Scientist: The target is a YlbF family regulator from Clostridiaceae: MNIYDKFNELAAELKIHPDVVAFREAALKIQADETKSKMLEDFRKIQIAAYTESMDTGKVTDETTEKMQNFASVIQTNPDINEYLQAEVRFSILFEDMMKIINDAVGVDVIGAGK

The starting binder is a nanobody: QVQLQESGGGLVQPGGSLRLSCAASGDISTIRGYGWYRQAPGHQRELVAVKPGIGLTGYTESVKGRFTISRDNARKMVYLQMNSLKPEDTAVYYCNAQTPLGLPIPDDPYNYWGQGTQVTVSS

In silico complex, binder last:
Amino acid sequence: MNIYDKFNELAAELKIHPDVVAFREAALKIQADETKSKMLEDFRKIQIAAYTESMDTGKVTDETTEKMQNFASVIQTNPDINEYLQAEVRFSILFEDMMKIINDAVGVDVIGAGK
Amino acid sequence: QVQLQESGGGLVQPGGSLRLSCAASGDISTIRGYGWYRQAPGHQRELVAVKPGIGLTGYTESVKGRFTISRDNARKMVYLQMNSLKPEDTAVYYCNAQTPLGLPIPDDPYNYWGQGTQVTVSS
Repeated sequence: MNIYDKFNELAAELKIHPDVVAFREAALKIQADETKSKMLEDFRKIQIAAYTESMDTGKVTDETTEKMQNFASVIQTNPDINEYLQAEVRFSILFEDMMKIINDAVGVDVIGAGK
Repeated sequence: QVQLQESGGGLVQPGGSLRLSCAASGDISTIRGYGWYRQAPGHQRELVAVKPGIGLTGYTESVKGRFTISRDNARKMVYLQMNSLKPEDTAVYYCNAQTPLGLPIPDDPYNYWGQGTQVTVSS
């Protein structure tokens, strides 16, 4: 048995998997629109700032909280960005489950950065 | 609509361990990630641990190396393993489910919350 044949079989199944297709199609719509790309990028920066503050100090500043809540309200009304975010969620669950299966089979923590 | 139900809280001596569980039900296909928060009397609810779907697991500094968040997507469960418990860890612990627009703050309207489970660390 050639393990690379199994890798190629997995890749072929992923390529047509509904959650992967939906995520890829949603991502392409965002990439094609500079305004939506910038909006999503800015949203992610604020979201990262909120999590960084929370982990570093135990709470998020009022300034960051207000920015994020106002921006999230605007994002929620954009259908293409909402489609992208929902597709990303479904893809991330699939990906995490796949990585768990692979990591369990390897049985050794080769990368401990997630500690 | 998502429902979260915590369990596993209790009374434990300093240095002891507890494992909190959170059962998620309903339409969880929209949930980006999960977290654990805690609230001591007279304090604001604070983030303890977060596990996003894609991205790095994060912990507040005071629990790093002692607490571990994990999730089992097949069983729709989220866990918090708490080791080397200290009196300062005494609080109500809340499970949190985050939609893509959710924030790590106690009053966020885009997240779902459980009812909480009491953890008391005393000799």

How does it sit?

Colleague: Against the target's helices. Numbering each chain sequentially, CDR3's P100 and L101 cover a largely hydrophobic patch including the target's F43, I75 and L85. The binder's R32, V50, Q98 and P104 surround the target's Y51, while its K51 and R71 form salt bridges with the target's E96. All the structures, and every gain, loss or lack of change we discuss, are computed rather than measured.

Scientist: Take R32V, G53N, L101Q and Y110W. On the target, R32 hydrogen-bonds to Y51, G53 grazes S92 and E96, L101 contacts F43, A72, I75 and Q76, and Y110 meets A72 and Q76. Would these replacements make predicted binding worse or better?

Colleague: Worse. N53 gains a hydrogen bond to the target's S92, but those from positions 32 and 110 disappear, as does K51's salt bridge. Q101 loses the target's F43 and Q76, perhaps because an amide suits that greasy patch poorly.

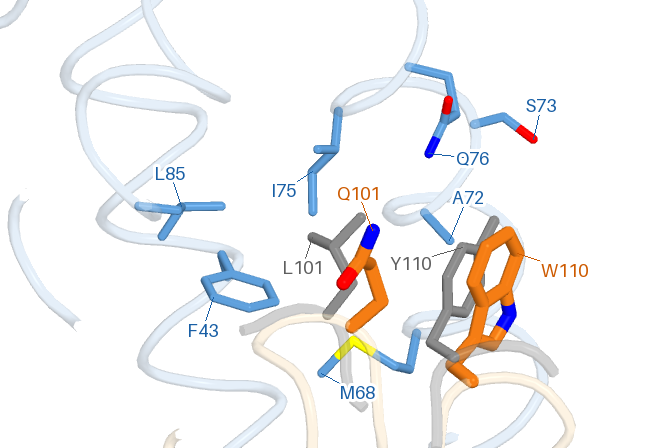
L101Q and Y110W near the target's F43, A72 and Q76, with old side chains gray, new ones orange and target residues blue. Dashes in these pictures mark polar contacts in a single prediction; the text counts only contacts that most of the models share.

Scientist: G58 brushes the target's M55, and P100 packs against its L85 and V89, with a backbone hydrogen bond to Q47. Is binding diminished in the G58K, P100V variant?

Colleague: Yes, the prediction is diminished, with no reliable pose. Proline's rigidity may help shape CDR3.

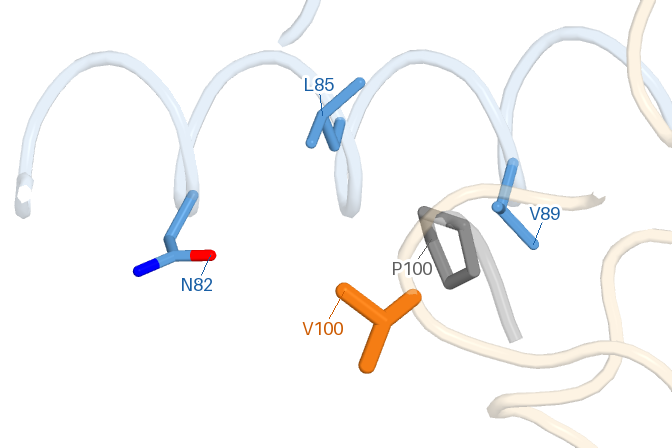
P100V overlaid on the earlier pose, beside the target's L85 and V89.

Scientist: What's the effect of I31L, R32Q, I54Q and P100Y? I31 skims the target's V89, I54 lies against its F91 and S92, and R32 and P100 sit as before.

Colleague: Negative, as modelled. Y100 keeps the backbone bond and adds one to the target's N82, while Q54 bonds to its E88. But Q32 drops the bond to the target's Y51, and Q54 leaves F91 and S92, so the losses may outweigh the gains.

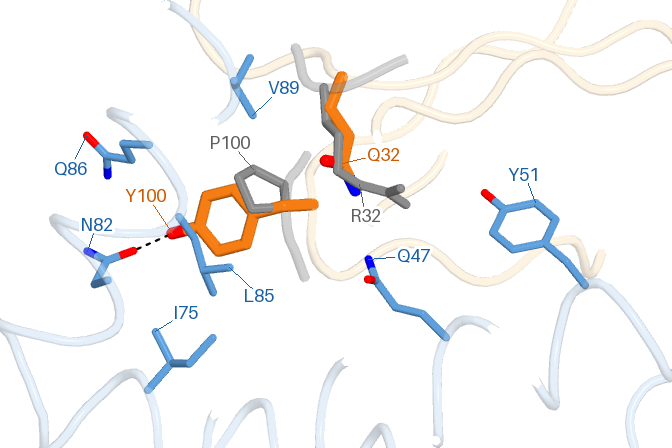
P100Y and R32Q among the target's Y51, N82, L85 and V89.

Scientist: L101 and Y110 share the target's A72 and Q76. Will it be bound less tightly after L101Y and Y110L?

Colleague: Yes, less tightly by prediction. The placement is too uncertain for contacts to explain why.

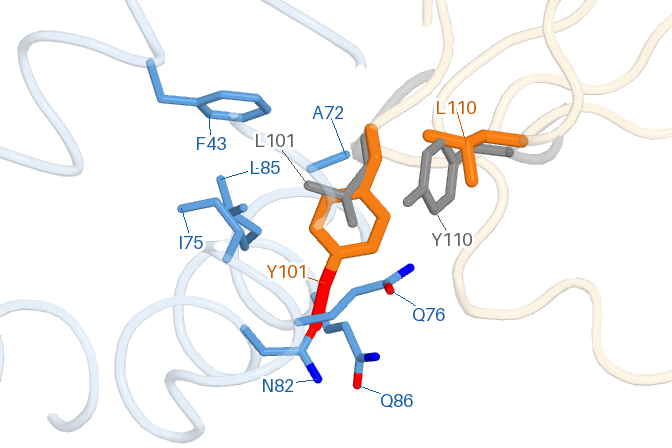
L101Y and Y110L near the target's F43, A72 and Q76.

Scientist: K51 pairs with the target's E96, G102 grazes its Y51 and M68, and P109 has no lasting contact. What would you anticipate from K51D, G102F and P109L?

Colleague: A steep predicted decline, without a trustworthy pose. Aspartate might repel the target's E96, and phenylalanine might crowd CDR3.

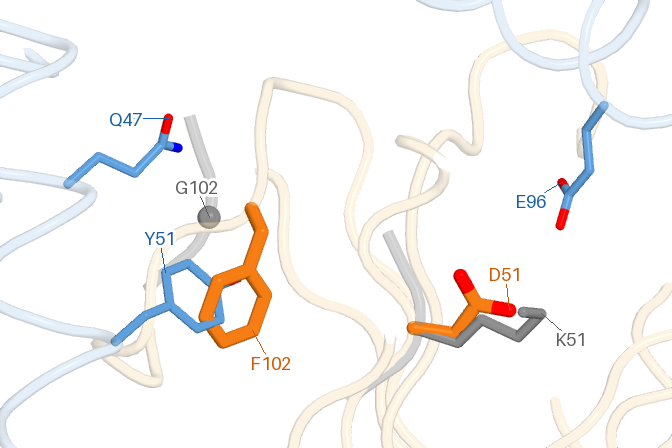
G102F and K51D overlaid on the earlier pose, with the target's Q47, Y51 and E96.

Scientist: Is G53E with G102V an upgrade? Both glycines touch lightly, the first at the target's S92 and E96, the second at its Y51 and M68.

Colleague: No, a large predicted downgrade, again without a dependable pose. Glutamate would bring like charges together, and valine cannot adopt all of glycine's backbone shapes. Either could matter.

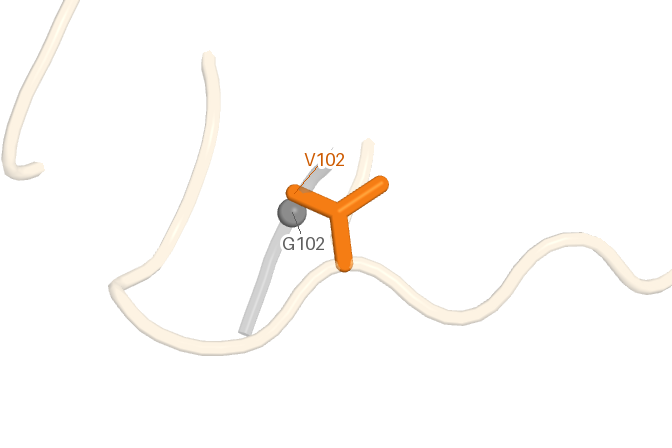
G102V overlaid on the earlier pose, with no target residue near enough to draw.

Scientist: Hypothetically, would R32N, P52I, I54A and G55F make binding worse or better? R32 bonds to the target's Y51, I54 covers its F91 and S92, and P52 and G55 have no stable contacts.

Colleague: Better, in the prediction, making this the best design so far. On the target, N32 meets V89, A54 meets F95, F55 meets R44, and both I52 and the unchanged L56 reach Y51. Broader hydrophobic contact from CDR2 probably helps, though no single replacement can be credited.

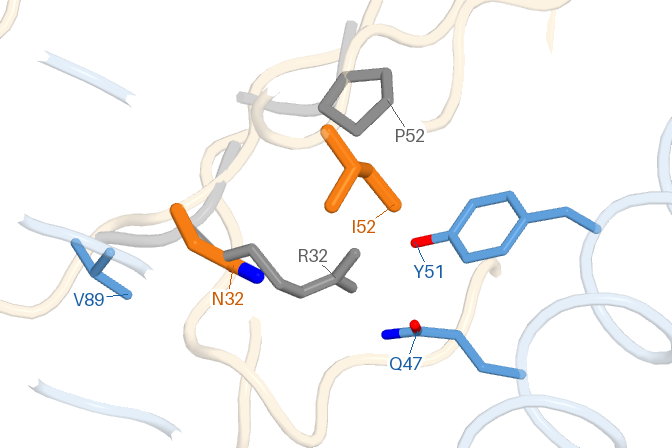
R32N and P52I beside the target's Q47, Y51 and V89.

Scientist: From that design, I52 and Q98 meet the target's Y51, the latter through a hydrogen bond, and P104 covers its A50, Y51, S54 and V60. Is binding diminished with I52Y, Q98M and P104S?

Colleague: Yes, the prediction is greatly diminished. Y52 bonds to the target's Q47, but M98 and S104 make only glancing contact. Loosening the hold around the target's Y51 is a likely cost.

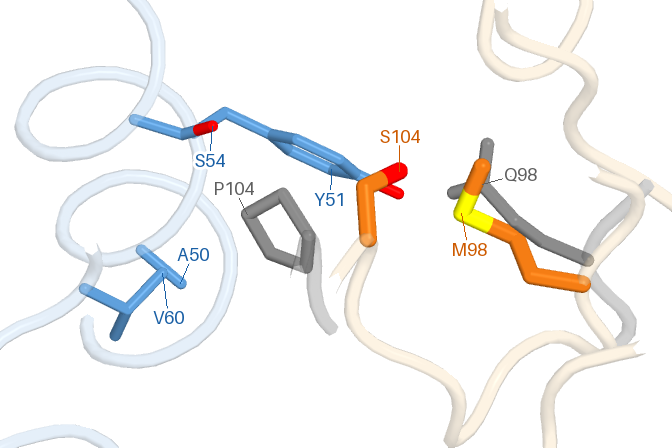
P104S and Q98M near the target's A50, Y51, S54 and V60.

Scientist: What's the effect of I31H, G102N, L103V and Y110F? On the target, I31 skims V89, G102 skims Q47 and Y51, L103 rests on M68, and Y110 on A72.

Colleague: Negative, strongly so in the prediction. No convincing pose emerges, so the cause is unclear, although G102 is again among the residues replaced.

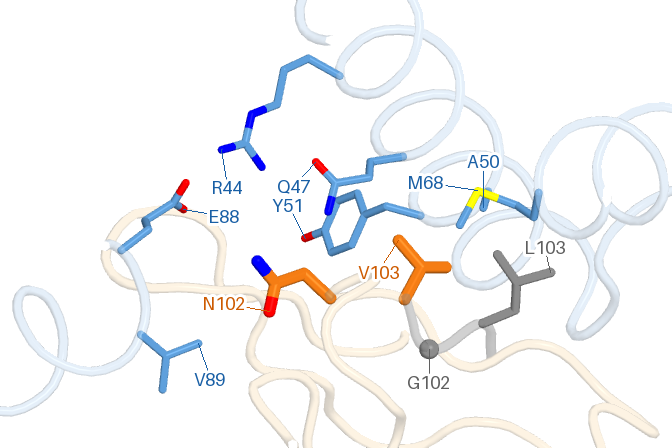
L103V and G102N with the target's Q47, Y51 and M68.

Scientist: S29 brushes the target's Q86 and V89, with G102 and Y110 as just described. Will binding be less tight after S29I, G102K and Y110I?

Colleague: Yes, it is predicted to be much less tight, and the pose is uncertain. CDR3 may need glycine's flexibility at 102, though that replacement never comes alone.

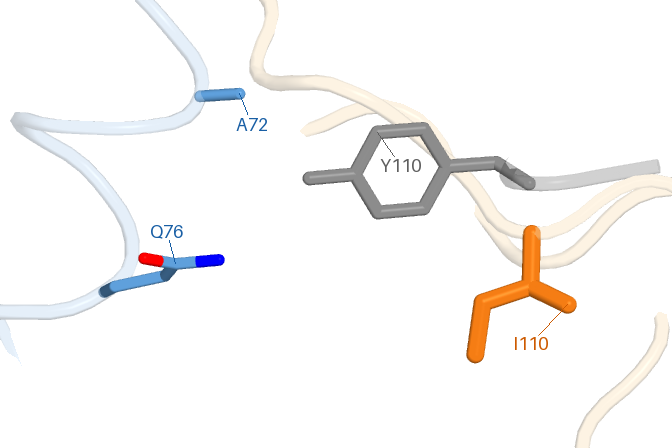
Y110I overlaid on the earlier pose, beside the target's A72 and Q76.

Scientist: G53 still grazes the target's S92 and E96, and L56 lies against its Y51. What would you anticipate from G53L and L56F?

Colleague: A predicted improvement, and both carry forward. L53 packs against the target's E88 and S92, and F56 spans its I48, Y51 and M55. N32 loses its packing, but G102 gains a backbone bond to the target's Q47. The larger nonpolar side chains plausibly fill unused space.

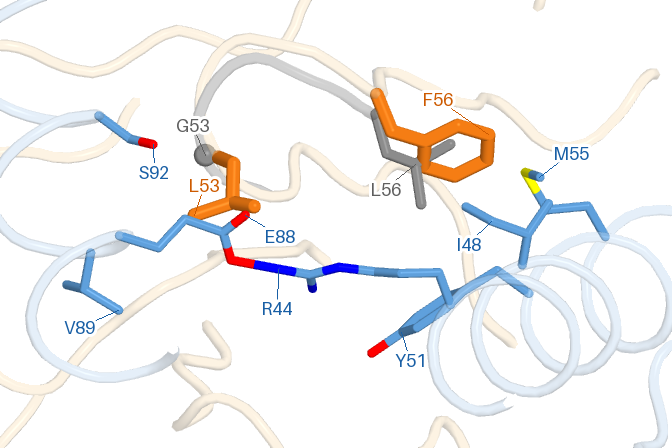
G53L and L56F among the target's I48, Y51, M55, E88 and S92.

Scientist: On that design, are I31F, G58K and L103I an upgrade? I31 and G58 lightly touch the target's V89 and M55 respectively, and L103 rests on its M68.

Colleague: Yes, a predicted upgrade, and now the best design so far. On the target, F31 still only skims V89, but K58 packs against M55 and I103 adds Q47 and A50. That packing may offset T60's lost bond to the target's backbone. G58K is tolerated here, which casts suspicion on P100V in their earlier pairing.

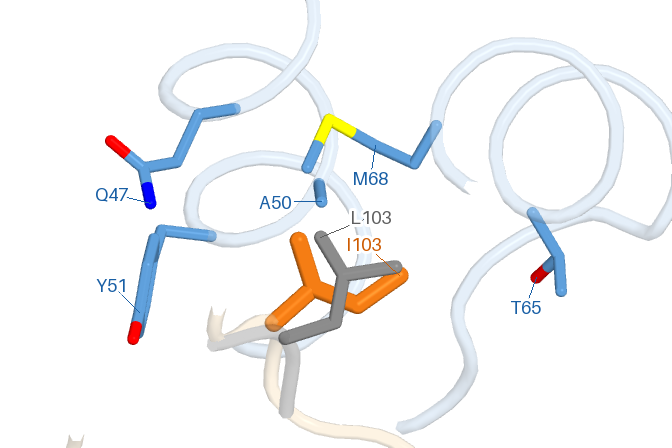
L103I beside the target's Q47, A50 and M68.

Scientist: On the target, F55 now contacts F95, Y59 brushes M55, and L101 covers F43, A72 and I75. Would F55I, Y59D and L101Y make binding worse or better?

Colleague: Far worse, as predicted. Y101 adds contacts, including a hydrogen bond to the target's N82. However, I55 leaves the target's F95, and L53 and A54 also lose contacts, suggesting that CDR2 loosens.

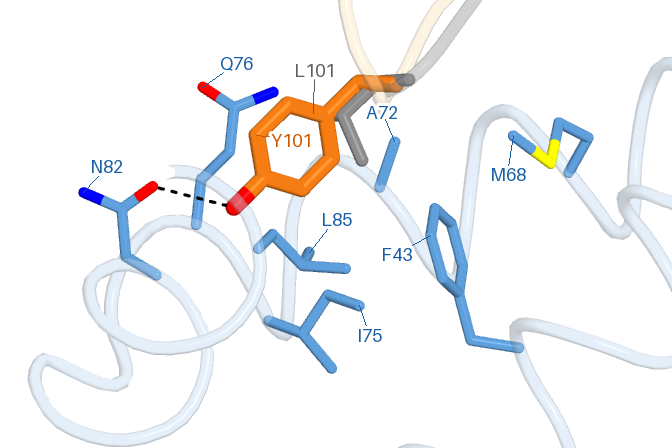
L101Y among the target's F43, A72, I75 and N82.

Scientist: With Y59 by the target's M55 and L101 in that same patch, is binding diminished in the Y59W, L101V variant?

Colleague: Yes, the prediction drops sharply. W59 gains nothing, and V101 loses the target's F43, probably being too short. K51 and N73 also lose their bonds to the target's E96.

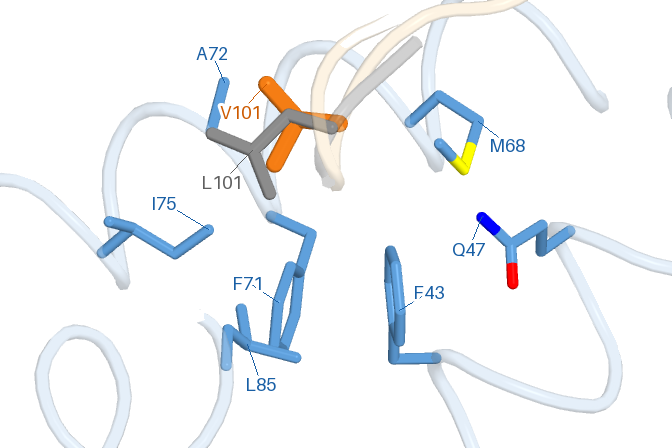
L101V near the target's F43, A72 and I75.

Scientist: G102's backbone bonds to the target's Q47, and I105 contacts its V60. What's the effect of G102R and I105F?

Colleague: Negative, by prediction. F105 shifts to the target's T65 and M68, and R102 finds no lasting partner. CDR2 gains some packing, but both backbone bonds to the target's Q47 vanish, along with L101's contact with its F43 and K51's salt bridge. CDR3 may be seated differently.

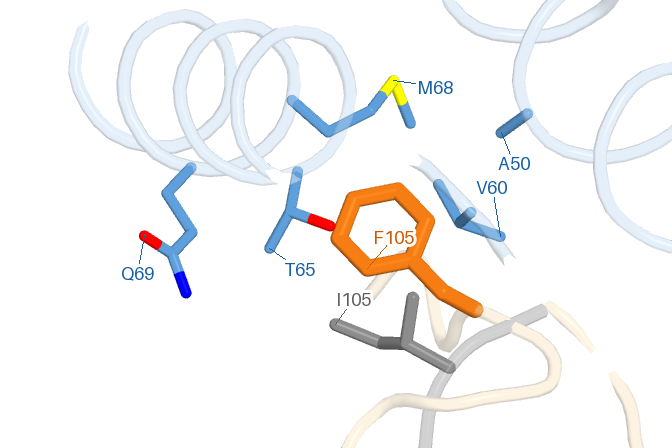
I105F beside the target's V60, T65 and M68.

Scientist: F31 skims the target's V89, K51 pairs with its E96, and F55 meets its F95. Will it be bound less tightly after F31W, K51N and F55Y?

Colleague: Yes, less tightly in the model. W31 adds nothing, N51 loses the salt bridge, and Y55 merely brushes the target's F91. G102's new backbone bond to the target's Y51 apparently cannot compensate.

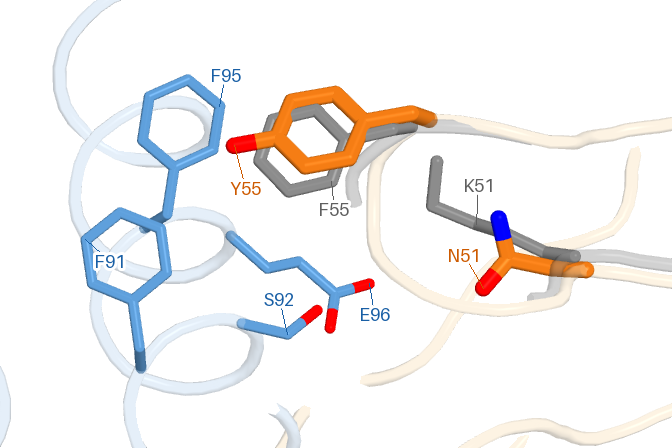
F55Y and K51N near the target's F91, F95 and E96.

Scientist: S29 and T30 lightly touch the target around V89, while P104 covers its A50, Y51, S54 and V60. What would you anticipate from S29Q, T30N and P104I?

Colleague: A predicted decline. The CDR1 contacts stay faint, I104 loses the target's S54, and L101, G102 and I105 each lose a contact. Proline may hold that loop in shape.

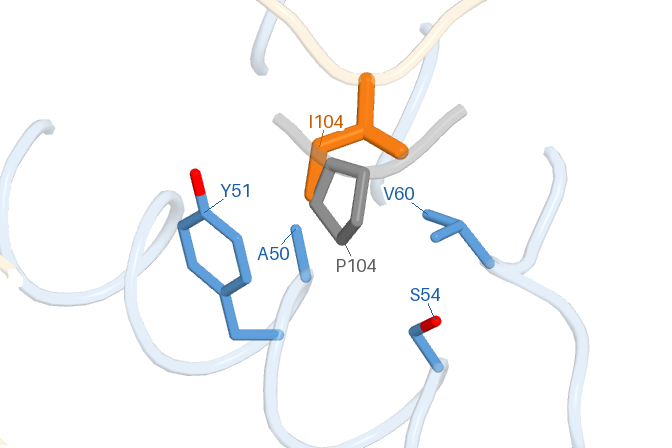
P104I against the target's A50, Y51, S54 and V60.

Scientist: Which design is best overall?

Colleague: The one carrying I31F, R32N, P52I, G53L, I54A, G55F, L56F, G58K and L103I. It is predicted to bind far better than the start, with moderate confidence in the interface.

Its sequence is: QVQLQESGGGLVQPGGSLRLSCAASGDISTFNGYGWYRQAPGHQRELVAVKILAFFTKYTESVKGRFTISRDNARKMVYLQMNSLKPEDTAVYYCNAQTPLGIPIPDDPYNYWGQGTQVTVSS

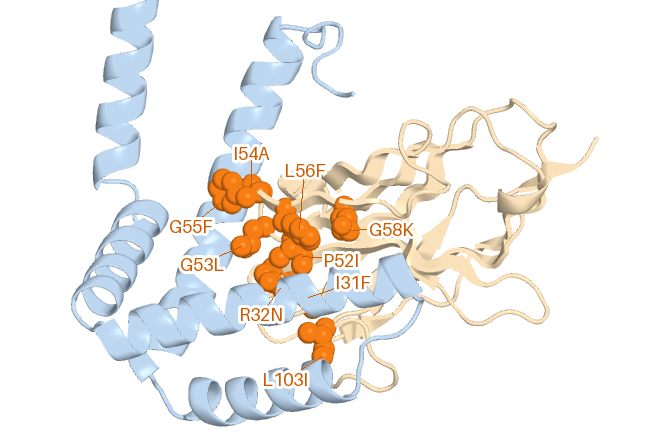
The final complex, with the target pale blue, the binder pale orange and side chains that differ from the start as orange spheres.

Scientist: So what does this target want?

Colleague: The predictions favor a hydrophobic CDR2: I52 on the target's Y51, L53 by its E88 and S92, F55 on its F95, and F56 on its I48. In CDR3, they favor leucine at 101 reaching the target's F43, isoleucine at 103 on its M68, prolines at 100 and 104, and glycine at 102. Polar anchors complete the interface: Q98 bonds to the target's Y51, K51 and R71 pair with its E96, and N73 bonds to its E96 and D97.

They argue against replacing G102, shortening L101 or making it polar, and putting acidic side chains near the target's E96. Because the replacements come in groups, each individual preference remains an inference.